# An antibody Fv against acylphosphatase

The target is acylphosphatase, a small enzyme that hydrolyses acyl phosphates.

Target sequence: MRHFDIQVYGRVQGVGFRFAARKEARKLGLRGWVSNEMDGSVRAAVEGPEDRCYAFIRWCRQGPGYSWVERIEIGEASCRGLGVFSIR

Starting antibody Fv: VH: EVQLVESGGGLVQPGGSLRLSCAASGFTLNIEYIHWVRQAPGKGLEWVAYIDDDGSGKSYADSVKGRFTISADTSKNTAYLQMNSLRAEDTAVYYCAREAVIPSGGRITIPNNSFGYWGQGTLVTVSS VL: DIQMTQSPSSLSASVGDRVTITCRASQSIGFLLAWYQQKPGKAPKLLIYSATTLESGVPSRFSGSRSGTDFTLTISSLQPEDFATYYCQQPYSFPFTFGQGTKVEIK

This is the structural model for those sequences.
Amino acid sequence: MRHFDIQVYGRVQGVGFRFAARKEARKLGLRGWVSNEMDGSVRAAVEGPEDRCYAFIRWCRQGPGYSWVERIEIGEASCRGLGVFSIR
Amino acid sequence: EVQLVESGGGLVQPGGSLRLSCAASGFTLNIEYIHWVRQAPGKGLEWVAYIDDDGSGKSYADSVKGRFTISADTSKNTAYLQMNSLRAEDTAVYYCAREAVIPSGGRITIPNNSFGYWGQGTLVTVSS
Amino acid sequence: DIQMTQSPSSLSASVGDRVTITCRASQSIGFLLAWYQQKPGKAPKLLIYSATTLESGVPSRFSGSRSGTDFTLTISSLQPEDFATYYCQQPYSFPFTFGQGTKVEIK
Repeated sequence: MRHFDIQVYGRVQGVGFRFAARKEARKLGLRGWVSNEMDGSVRAAVEGPEDRCYAFIRWCRQGPGYSWVERIEIGEASCRGLGVFSIR
Repeated sequence: EVQLVESGGGLVQPGGSLRLSCAASGFTLNIEYIHWVRQAPGKGLEWVAYIDDDGSGKSYADSVKGRFTISADTSKNTAYLQMNSLRAEDTAVYYCAREAVIPSGGRITIPNNSFGYWGQGTLVTVSS
Repeated sequence: DIQMTQSPSSLSASVGDRVTITCRASQSIGFLLAWYQQKPGKAPKLLIYSATTLESGVPSRFSGSRSGTDFTLTISSLQPEDFATYYCQQPYSFPFTFGQGTKVEIK
């Protein structure tokens, strides 16, 4: 079980990113959340098996349909027992 | 330490085939893409293709679509570029490259499609 | 495809000179621009990403800037090891095109 904090920069708000991220995270069986940030970025936290977390991070680097991703920042932390993946 | 090593270059006639390999080692996270970038003698840089490390995402420059196929073997940490129907204009040094991974304070930043790691290159010469 | 136009194609300069290389994108790419240095017989080396951010280990005499779709690489005081060819590259959208290069030569 791993925990990753992810921040995604680019054209990532107003393009369905959070809804697509929730769908992907739930498909992968990951717990956590995704949120729009005031600086125009998207933040997420994911908890789950390492391979599932990496798959989610790879998905974030591509982004959904009309998005484009400039860069991502990734940090690891201890698991916090996050709930069912939700939009904040 | 991160290393990228290309192999498989050589002399080939037009219409021929070659397979290039890019062996990668020293990665901290298994979320990086492998790109191929080529440079014709005395000319500039041209992006050719990329593959993600699990093989699920691929893309090609128009100049090579239908002739080149990129693949990966995650068990060997190696990407391949199969080059078919080679033409004189494919003559170049072929580099494999990966995106920069910038550590800061226990976090990393990955600027998409900005190449921080390069191999030494392998020369492909296509001539009659 | 996004075209990247570098200027000049080549320049001659002396050690200690301030050198400026420009790159224009054919459409808006925000801050998404990378600069590379390449010496003969060697692979390119990333100097700057996101238009203005120096890669680790790159000397502070290198800097990048942006005005709209115009991007500039500046070397504030040219050193002997800086004689090379420089490329800009847009990492914004496939295909990830490079400028044609600027050769910086000793005067």

The site spans a helix, which presents Y54, I57, R58 and R61, and a neighbouring sheet, which contributes D5, R43 and the stretch from W68 to G75. Numbering is sequential along each chain and follows no antibody convention. Antibody residues are labelled heavy-chain or light-chain, and unlabelled residues belong to the target.

All structures and outcomes here are predictions from a structural model, unverified by experiment. Each step is compared with the template, the best design up to that point.

## Step 1: heavy-chain L29T + Y33F

The binding of the heavy-chain L29T + Y33F variant is predicted to fall far short of the template's. In the template's CDR-H1, heavy-chain L29 rests on Y54, while heavy-chain Y33 lies against R61 and Q62 and hydrogen-bonds to the latter. Threonine offers less nonpolar surface, and phenylalanine lacks the hydroxyl. The variant has no reliable modelled placement, so neither change can be singled out. Both are dropped.

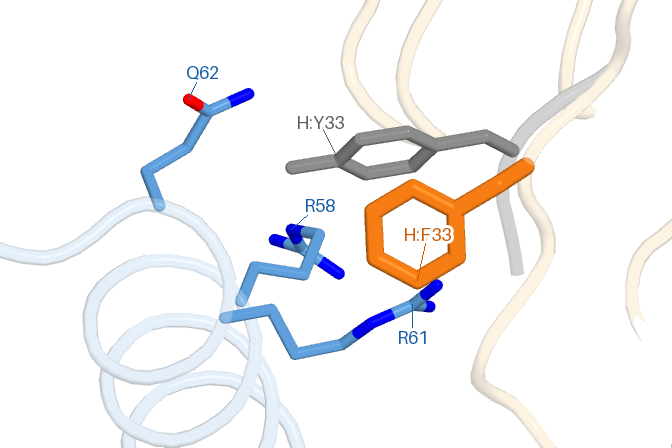
Heavy-chain Y33F, overlaid on the template's pose near R58, R61 and Q62, with the old side chain gray, the new one orange and target residues blue. Throughout, dashed lines are the polar contacts of just the one model drawn; a bond that most other predictions lack is treated as absent in the text.

## Step 2: heavy-chain I108L + light-chain Y92W

The modelled interaction of the heavy-chain I108L + light-chain Y92W variant loses much of the template's strength. Heavy-chain I108 in CDR-H3 pairs its backbone with I74 and touches that residue, while light-chain Y92 in CDR-L3 contacts and hydrogen-bonds to W68. Leucine is less suited to an extended strand than isoleucine, and tryptophan needs more room than tyrosine. Either could matter, but the variant's position is too uncertain to tell. Neither is kept.

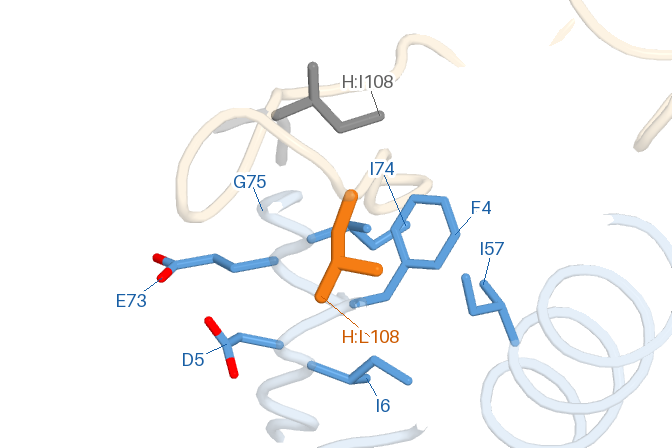
Heavy-chain I108L, overlaid on the template's pose near I57, E73, I74 and G75.

## Step 3: light-chain G30H

Following light-chain G30H, the complex is predicted to be far more stable. The glycine in CDR-L1 makes no lasting contact, whereas histidine lies against W68 and hydrogen-bonds to it. Neighbouring light-chain F31 also comes to rest on W68 and E70. A flat ring suits the broad indole of tryptophan, and this added coverage probably explains the gain. The variant becomes the template.

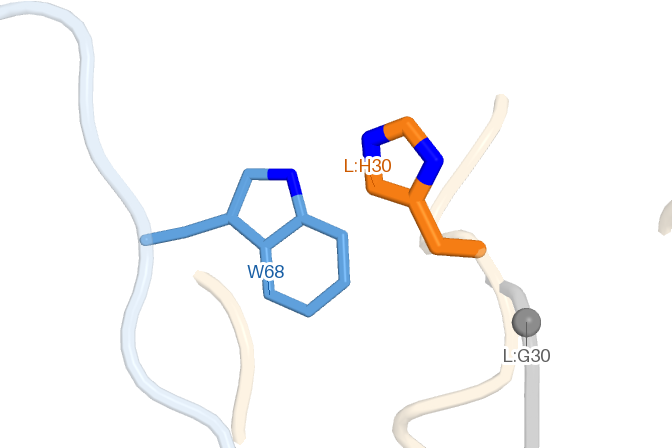
Light-chain G30H beside W68.

## Step 4: light-chain H30G + Y92S

In predicted binding, the light-chain H30G + Y92S variant greatly underperforms the template. Both rings lie against W68, and their small replacements hardly reach it. Light-chain F31 also loses W68 and E70, and a new contact between heavy-chain I31 and R58 does not compensate. Undoing step 3 probably accounts for much of the loss, though the serine's share is not isolated. The template keeps both rings.

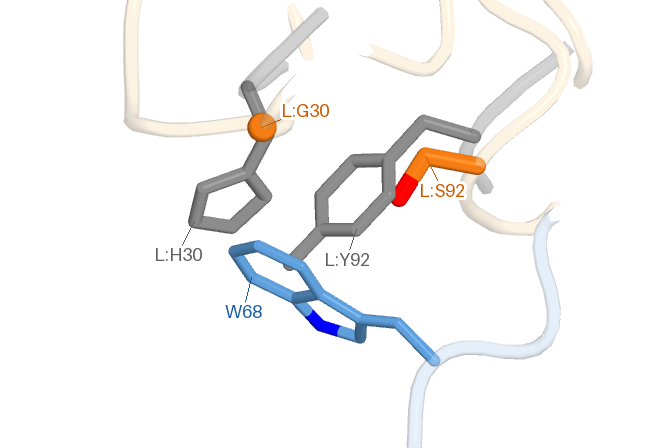
Light-chain H30G + Y92S around W68.

## Step 5: heavy-chain L29F

The computed interaction of the heavy-chain L29F variant keeps about the strength of the template's. Phenylalanine preserves leucine's contact with Y54 and also reaches F4. This aromatic patch evidently accommodates either hydrophobic side chain, but the extra contact brings no clear benefit. Leucine stays.

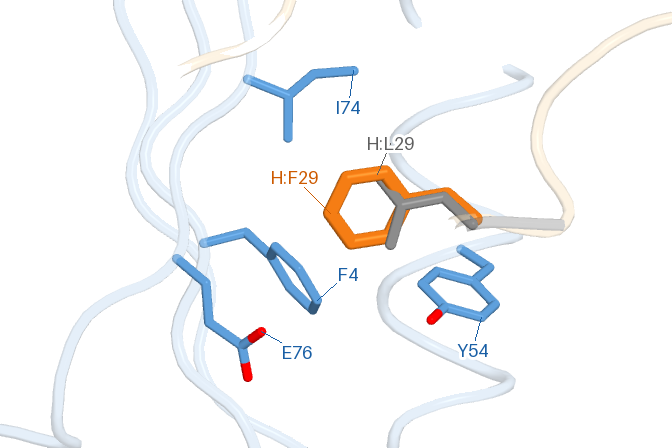
Heavy-chain L29F near F4, Y54, I74 and E76.

## Step 6: heavy-chain K58S + light-chain H30Y

Following heavy-chain K58S + light-chain H30Y, the modelled complex is about equally stable. Heavy-chain position 58 in CDR-H2 has no persistent target contact as lysine or serine. The light-chain tyrosine still covers W68 but lacks histidine's hydrogen bond, suggesting that the ring matters more than that bond. The template is unchanged.

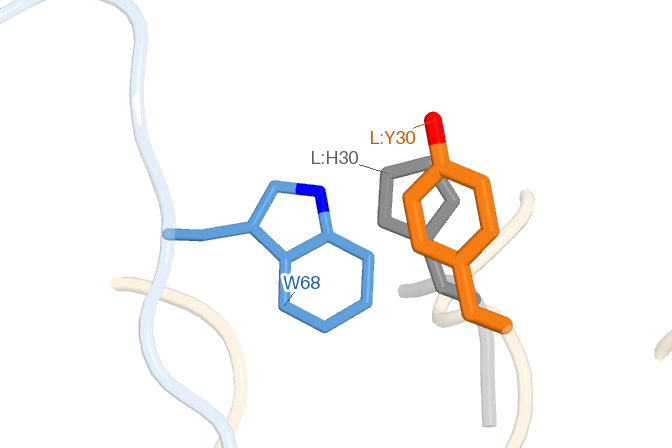
Light-chain H30Y beside W68.

## Step 7: heavy-chain Y33W + D54E

The predicted binding of the heavy-chain Y33W + D54E variant parallels the template's. Tryptophan exchanges tyrosine's hydrogen bond to Q62 for contact with R61 and Q62. In CDR-H2, where the aspartate only grazes R58 in this template, the longer glutamate lies along it and forms a salt bridge. However, heavy-chain N30 loses its backbone hydrogen bond to R58, and light-chain F31 leaves W68. Gains and losses may cancel, and neither mutation is retained.

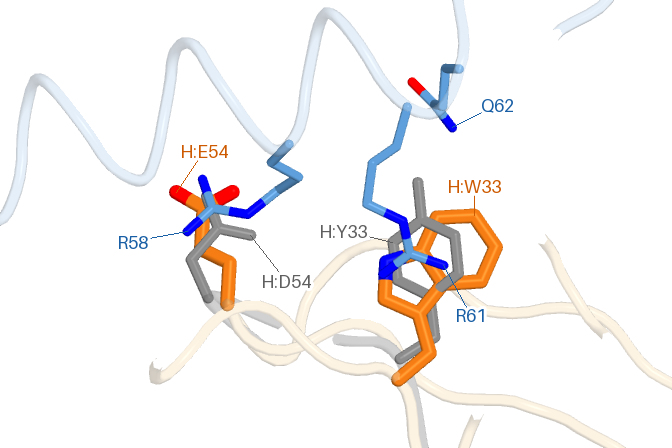
Heavy-chain Y33W + D54E near R58, R61 and Q62.

## Step 8: heavy-chain N30P + Y33K

The interaction of the heavy-chain N30P + Y33K variant is predicted to gain strength over the template's. Proline preserves asparagine's contact with Y54 and backbone hydrogen bond to R58. Lysine gives up the bond to Q62 and brings a positive charge near R61, normally an unfavorable arrangement. Heavy-chain I31 gains contact with R58, while heavy-chain I108 loses its packing against I74.

These contacts do not readily explain the improvement. Proline may stiffen CDR-H1 in a useful shape, but neither mutation is tested alone. Both enter the template.

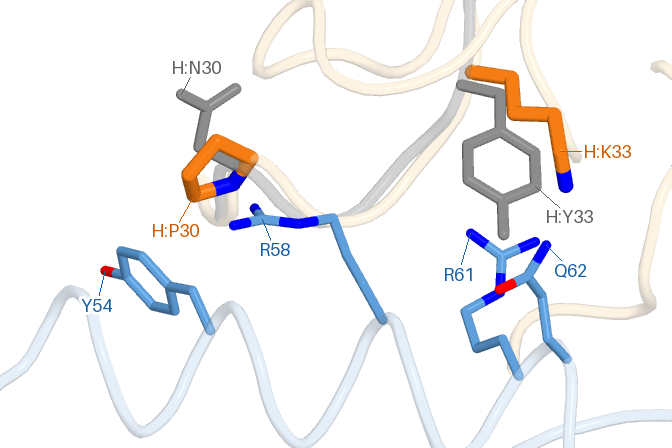
Heavy-chain N30P + Y33K near Y54, R58, R61 and Q62.

## Step 9: heavy-chain E32D + R107L

Following heavy-chain E32D + R107L, the complex is predicted to be far less stable. Heavy-chain E32 only brushes R61. Heavy-chain R107 in CDR-H3 lies across E73, I74 and G75 and forms a salt bridge with E73, despite the nearby positive charge of R43. Leucine offers this charged surface no polar partner, and the shorter aspartate could disturb CDR-H1. With no dependable structure for the variant, both explanations remain conjecture. The pair is dropped.

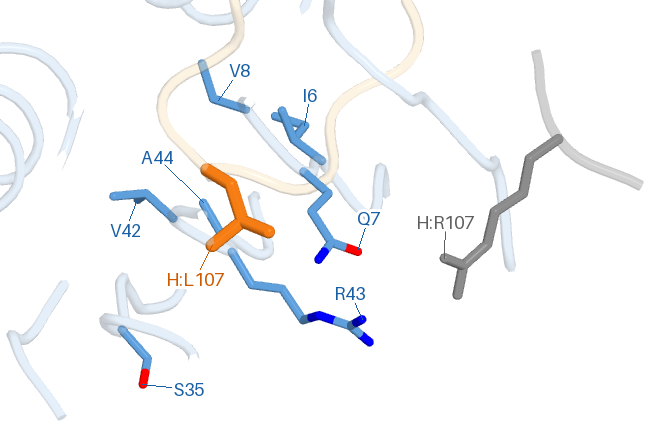
Heavy-chain R107L, overlaid on the template's pose, with target residues including I6, Q7, V8 and R43.

## Step 10: heavy-chain D52Y

The heavy-chain D52Y variant roughly matches the template in predicted binding. The aspartate in CDR-H2 makes no sustained contact, whereas tyrosine lies against R58, a common pairing of ring and arginine. Heavy-chain S56 gains a hydrogen bond to R58, and heavy-chain I31 reaches I74. In exchange, heavy-chain L29 leaves F4, heavy-chain P30 loses its backbone bond to R58, and heavy-chain D54 no longer packs against that arginine. Contacts seem merely redistributed, and the template stands.

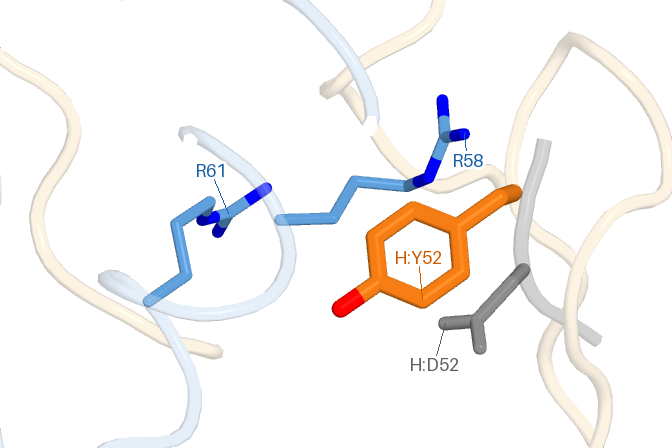
Heavy-chain D52Y near R58 and R61.

## Step 11: heavy-chain D52Y + P111I

The modelled interaction of the heavy-chain D52Y + P111I variant is stronger than the template's. Tyrosine again meets R58, with much the same rearrangement around it, although heavy-chain L29 now leaves Y54 as well. In CDR-H3, proline only skims E70 and R71, whereas isoleucine settles against R71.

Since heavy-chain D52Y alone makes little difference, the gain points to the isoleucine, at least alongside that tyrosine. Its branched side chain favors an extended backbone and can cover arginine's nonpolar stem, which plausibly suits a loop paired with the target's strand. Both mutations are carried forward.

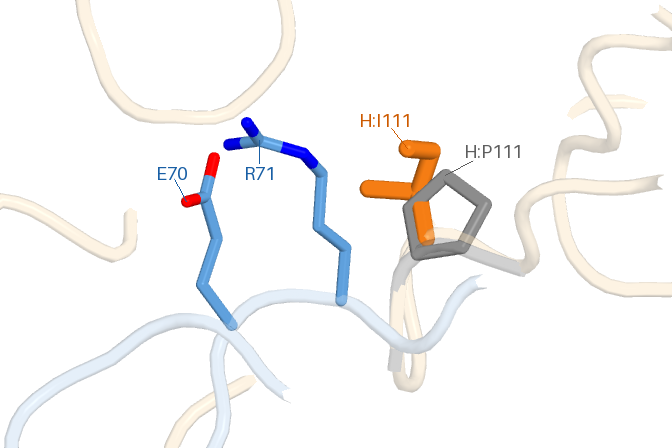
Heavy-chain P111I beside E70 and R71.

## Step 12: light-chain P91N

Following light-chain P91N, the computed stability of the complex is essentially unchanged. Neither residue at this CDR-L3 position holds a contact with the target, and the loop appears to tolerate losing proline's rigidity. The mutation is not adopted.

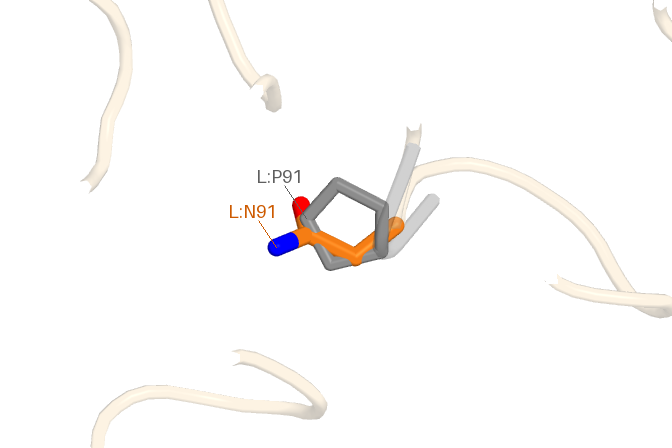
Light-chain P91N, with no target residue close enough to be drawn.

## Step 13: heavy-chain T109S

The binding expected of the heavy-chain T109S variant is on a par with the template's. Threonine in CDR-H3 rests on R71, while serine, a methyl group smaller, makes only glancing contact with I72 and E73. The threonine's contact seems to add little, perhaps because heavy-chain I111 also covers R71. Threonine remains.

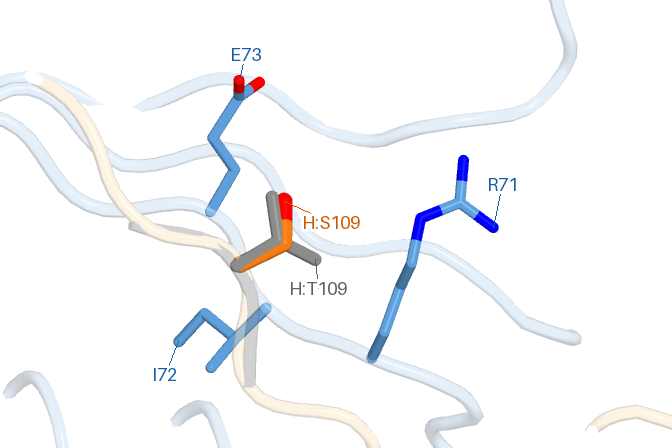
Heavy-chain T109S near R71, I72 and E73.

## Step 14: light-chain H30Y + Y92S

The light-chain H30Y + Y92S variant is predicted to keep the template's interaction strength. The new tyrosine lacks histidine's hydrogen bond but touches both W68 and R11. Serine scarcely reaches W68, and light-chain F31 loses contact with it. The same serine accompanies a large loss in step 4, where light-chain position 30 is glycine, so a ring there appears to make light-chain Y92 dispensable. Neither mutation is kept.

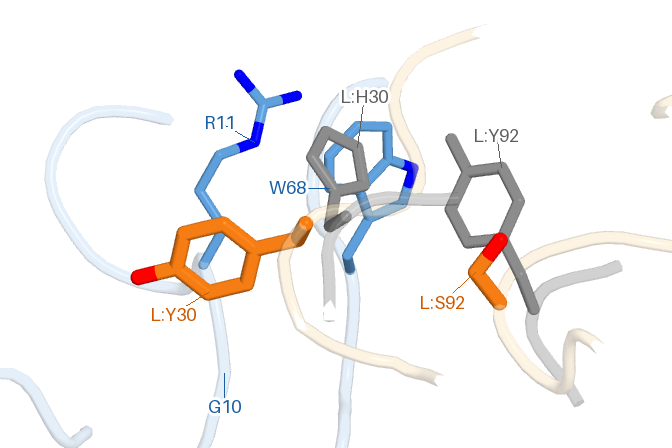
Light-chain H30Y + Y92S near G10, R11 and W68.

## Step 15: heavy-chain P30E + R107N

Following heavy-chain P30E + R107N, the modelled complex is about as stable as before. Glutamate keeps proline's contact with Y54 and restores the backbone hydrogen bond to R58, though heavy-chain S56 no longer packs against R58. Asparagine gives up arginine's salt bridges, here to D5 and E73, but hydrogen-bonds to E73, lies along E73 to G75 and avoids the like charge of R43. A neutral polar residue may therefore suffice, so the lost salt bridge alone is unlikely to explain step 9. The template is retained.

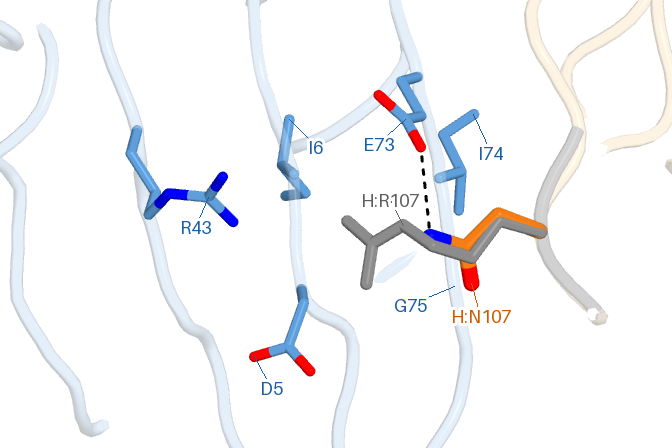
Heavy-chain R107N near D5, R43, E73, I74 and G75.

## Step 16: heavy-chain N112P + light-chain F31V

In predicted binding, the heavy-chain N112P + light-chain F31V variant runs level with the template. The CDR-H3 asparagine hydrogen-bonds to R61 and to the backbones of R61, V69 and E70. Proline cannot donate hydrogen bonds and makes only faint contact. Valine keeps phenylalanine's contact with W68 but not with E70. Heavy-chain K33 and Y52 gain packing against R61, while heavy-chain S56 and I110 lose theirs against R58 and I72, respectively. The contacts do not explain why so much hydrogen bonding can be spared. Neither mutation is adopted.

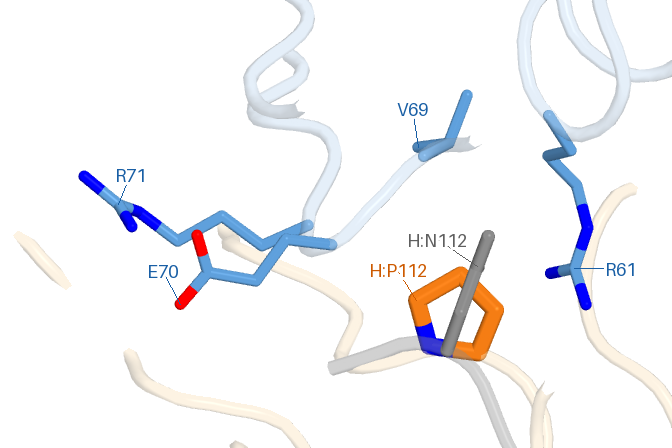
Heavy-chain N112P near R61, V69, E70 and R71.

## The resulting design

The best design comes from step 11 and carries light-chain G30H and heavy-chain N30P + Y33K + D52Y + P111I. It is predicted to bind far better than the starting Fv, with a confidently modelled interface.

Final sequence: VH: EVQLVESGGGLVQPGGSLRLSCAASGFTLPIEKIHWVRQAPGKGLEWVAYIYDDGSGKSYADSVKGRFTISADTSKNTAYLQMNSLRAEDTAVYYCAREAVIPSGGRITIINNSFGYWGQGTLVTVSS VL: DIQMTQSPSSLSASVGDRVTITCRASQSIHFLLAWYQQKPGKAPKLLIYSATTLESGVPSRFSGSRSGTDFTLTISSLQPEDFATYYCQQPYSFPFTFGQGTKVEIK

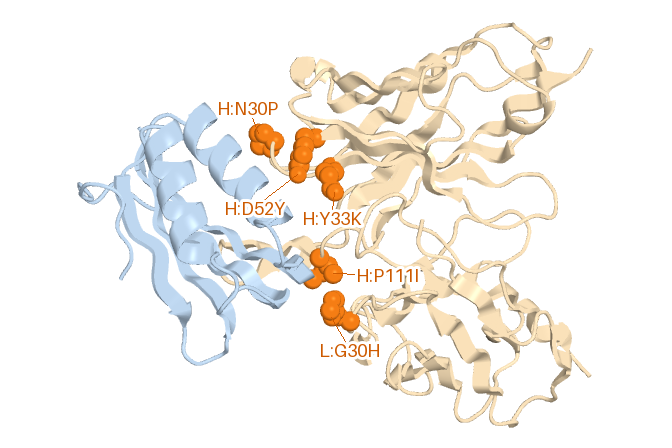
The whole final complex, with the target pale blue, the antibody pale orange and side chains that differ from the start as orange spheres.

## What the target wants from a binder

The predictions most clearly favor a ring at light-chain position 30, histidine or tyrosine, against W68. Light-chain F31, L32 and Y92 complete that patch, although the first and last can shrink in some combinations.

Along the sheet, the models favor an extended CDR-H3, with the backbones of heavy-chain I108 and I110 paired to I74 and I72. Isoleucine suits heavy-chain position 111 against R71, and a polar residue, arginine or asparagine, suits heavy-chain position 107 beside E73.

On the helix, heavy-chain P30 and I31 supply nonpolar contact with Y54, the isoleucine also reaching I57. Acidic heavy-chain D54 and E99 meet R58 and R61, respectively, although these salt bridges are never tested by removing the charge. Extra contacts here, as from heavy-chain L29F or D52Y alone, need not improve predicted binding.

The predictions argue against leaving W68 poorly covered, as glycine at light-chain position 30 does. They also disfavor heavy-chain L29T + Y33F, heavy-chain E32D + R107L and heavy-chain I108L + light-chain Y92W. These warnings apply to the pairs, since none of their members is tested alone.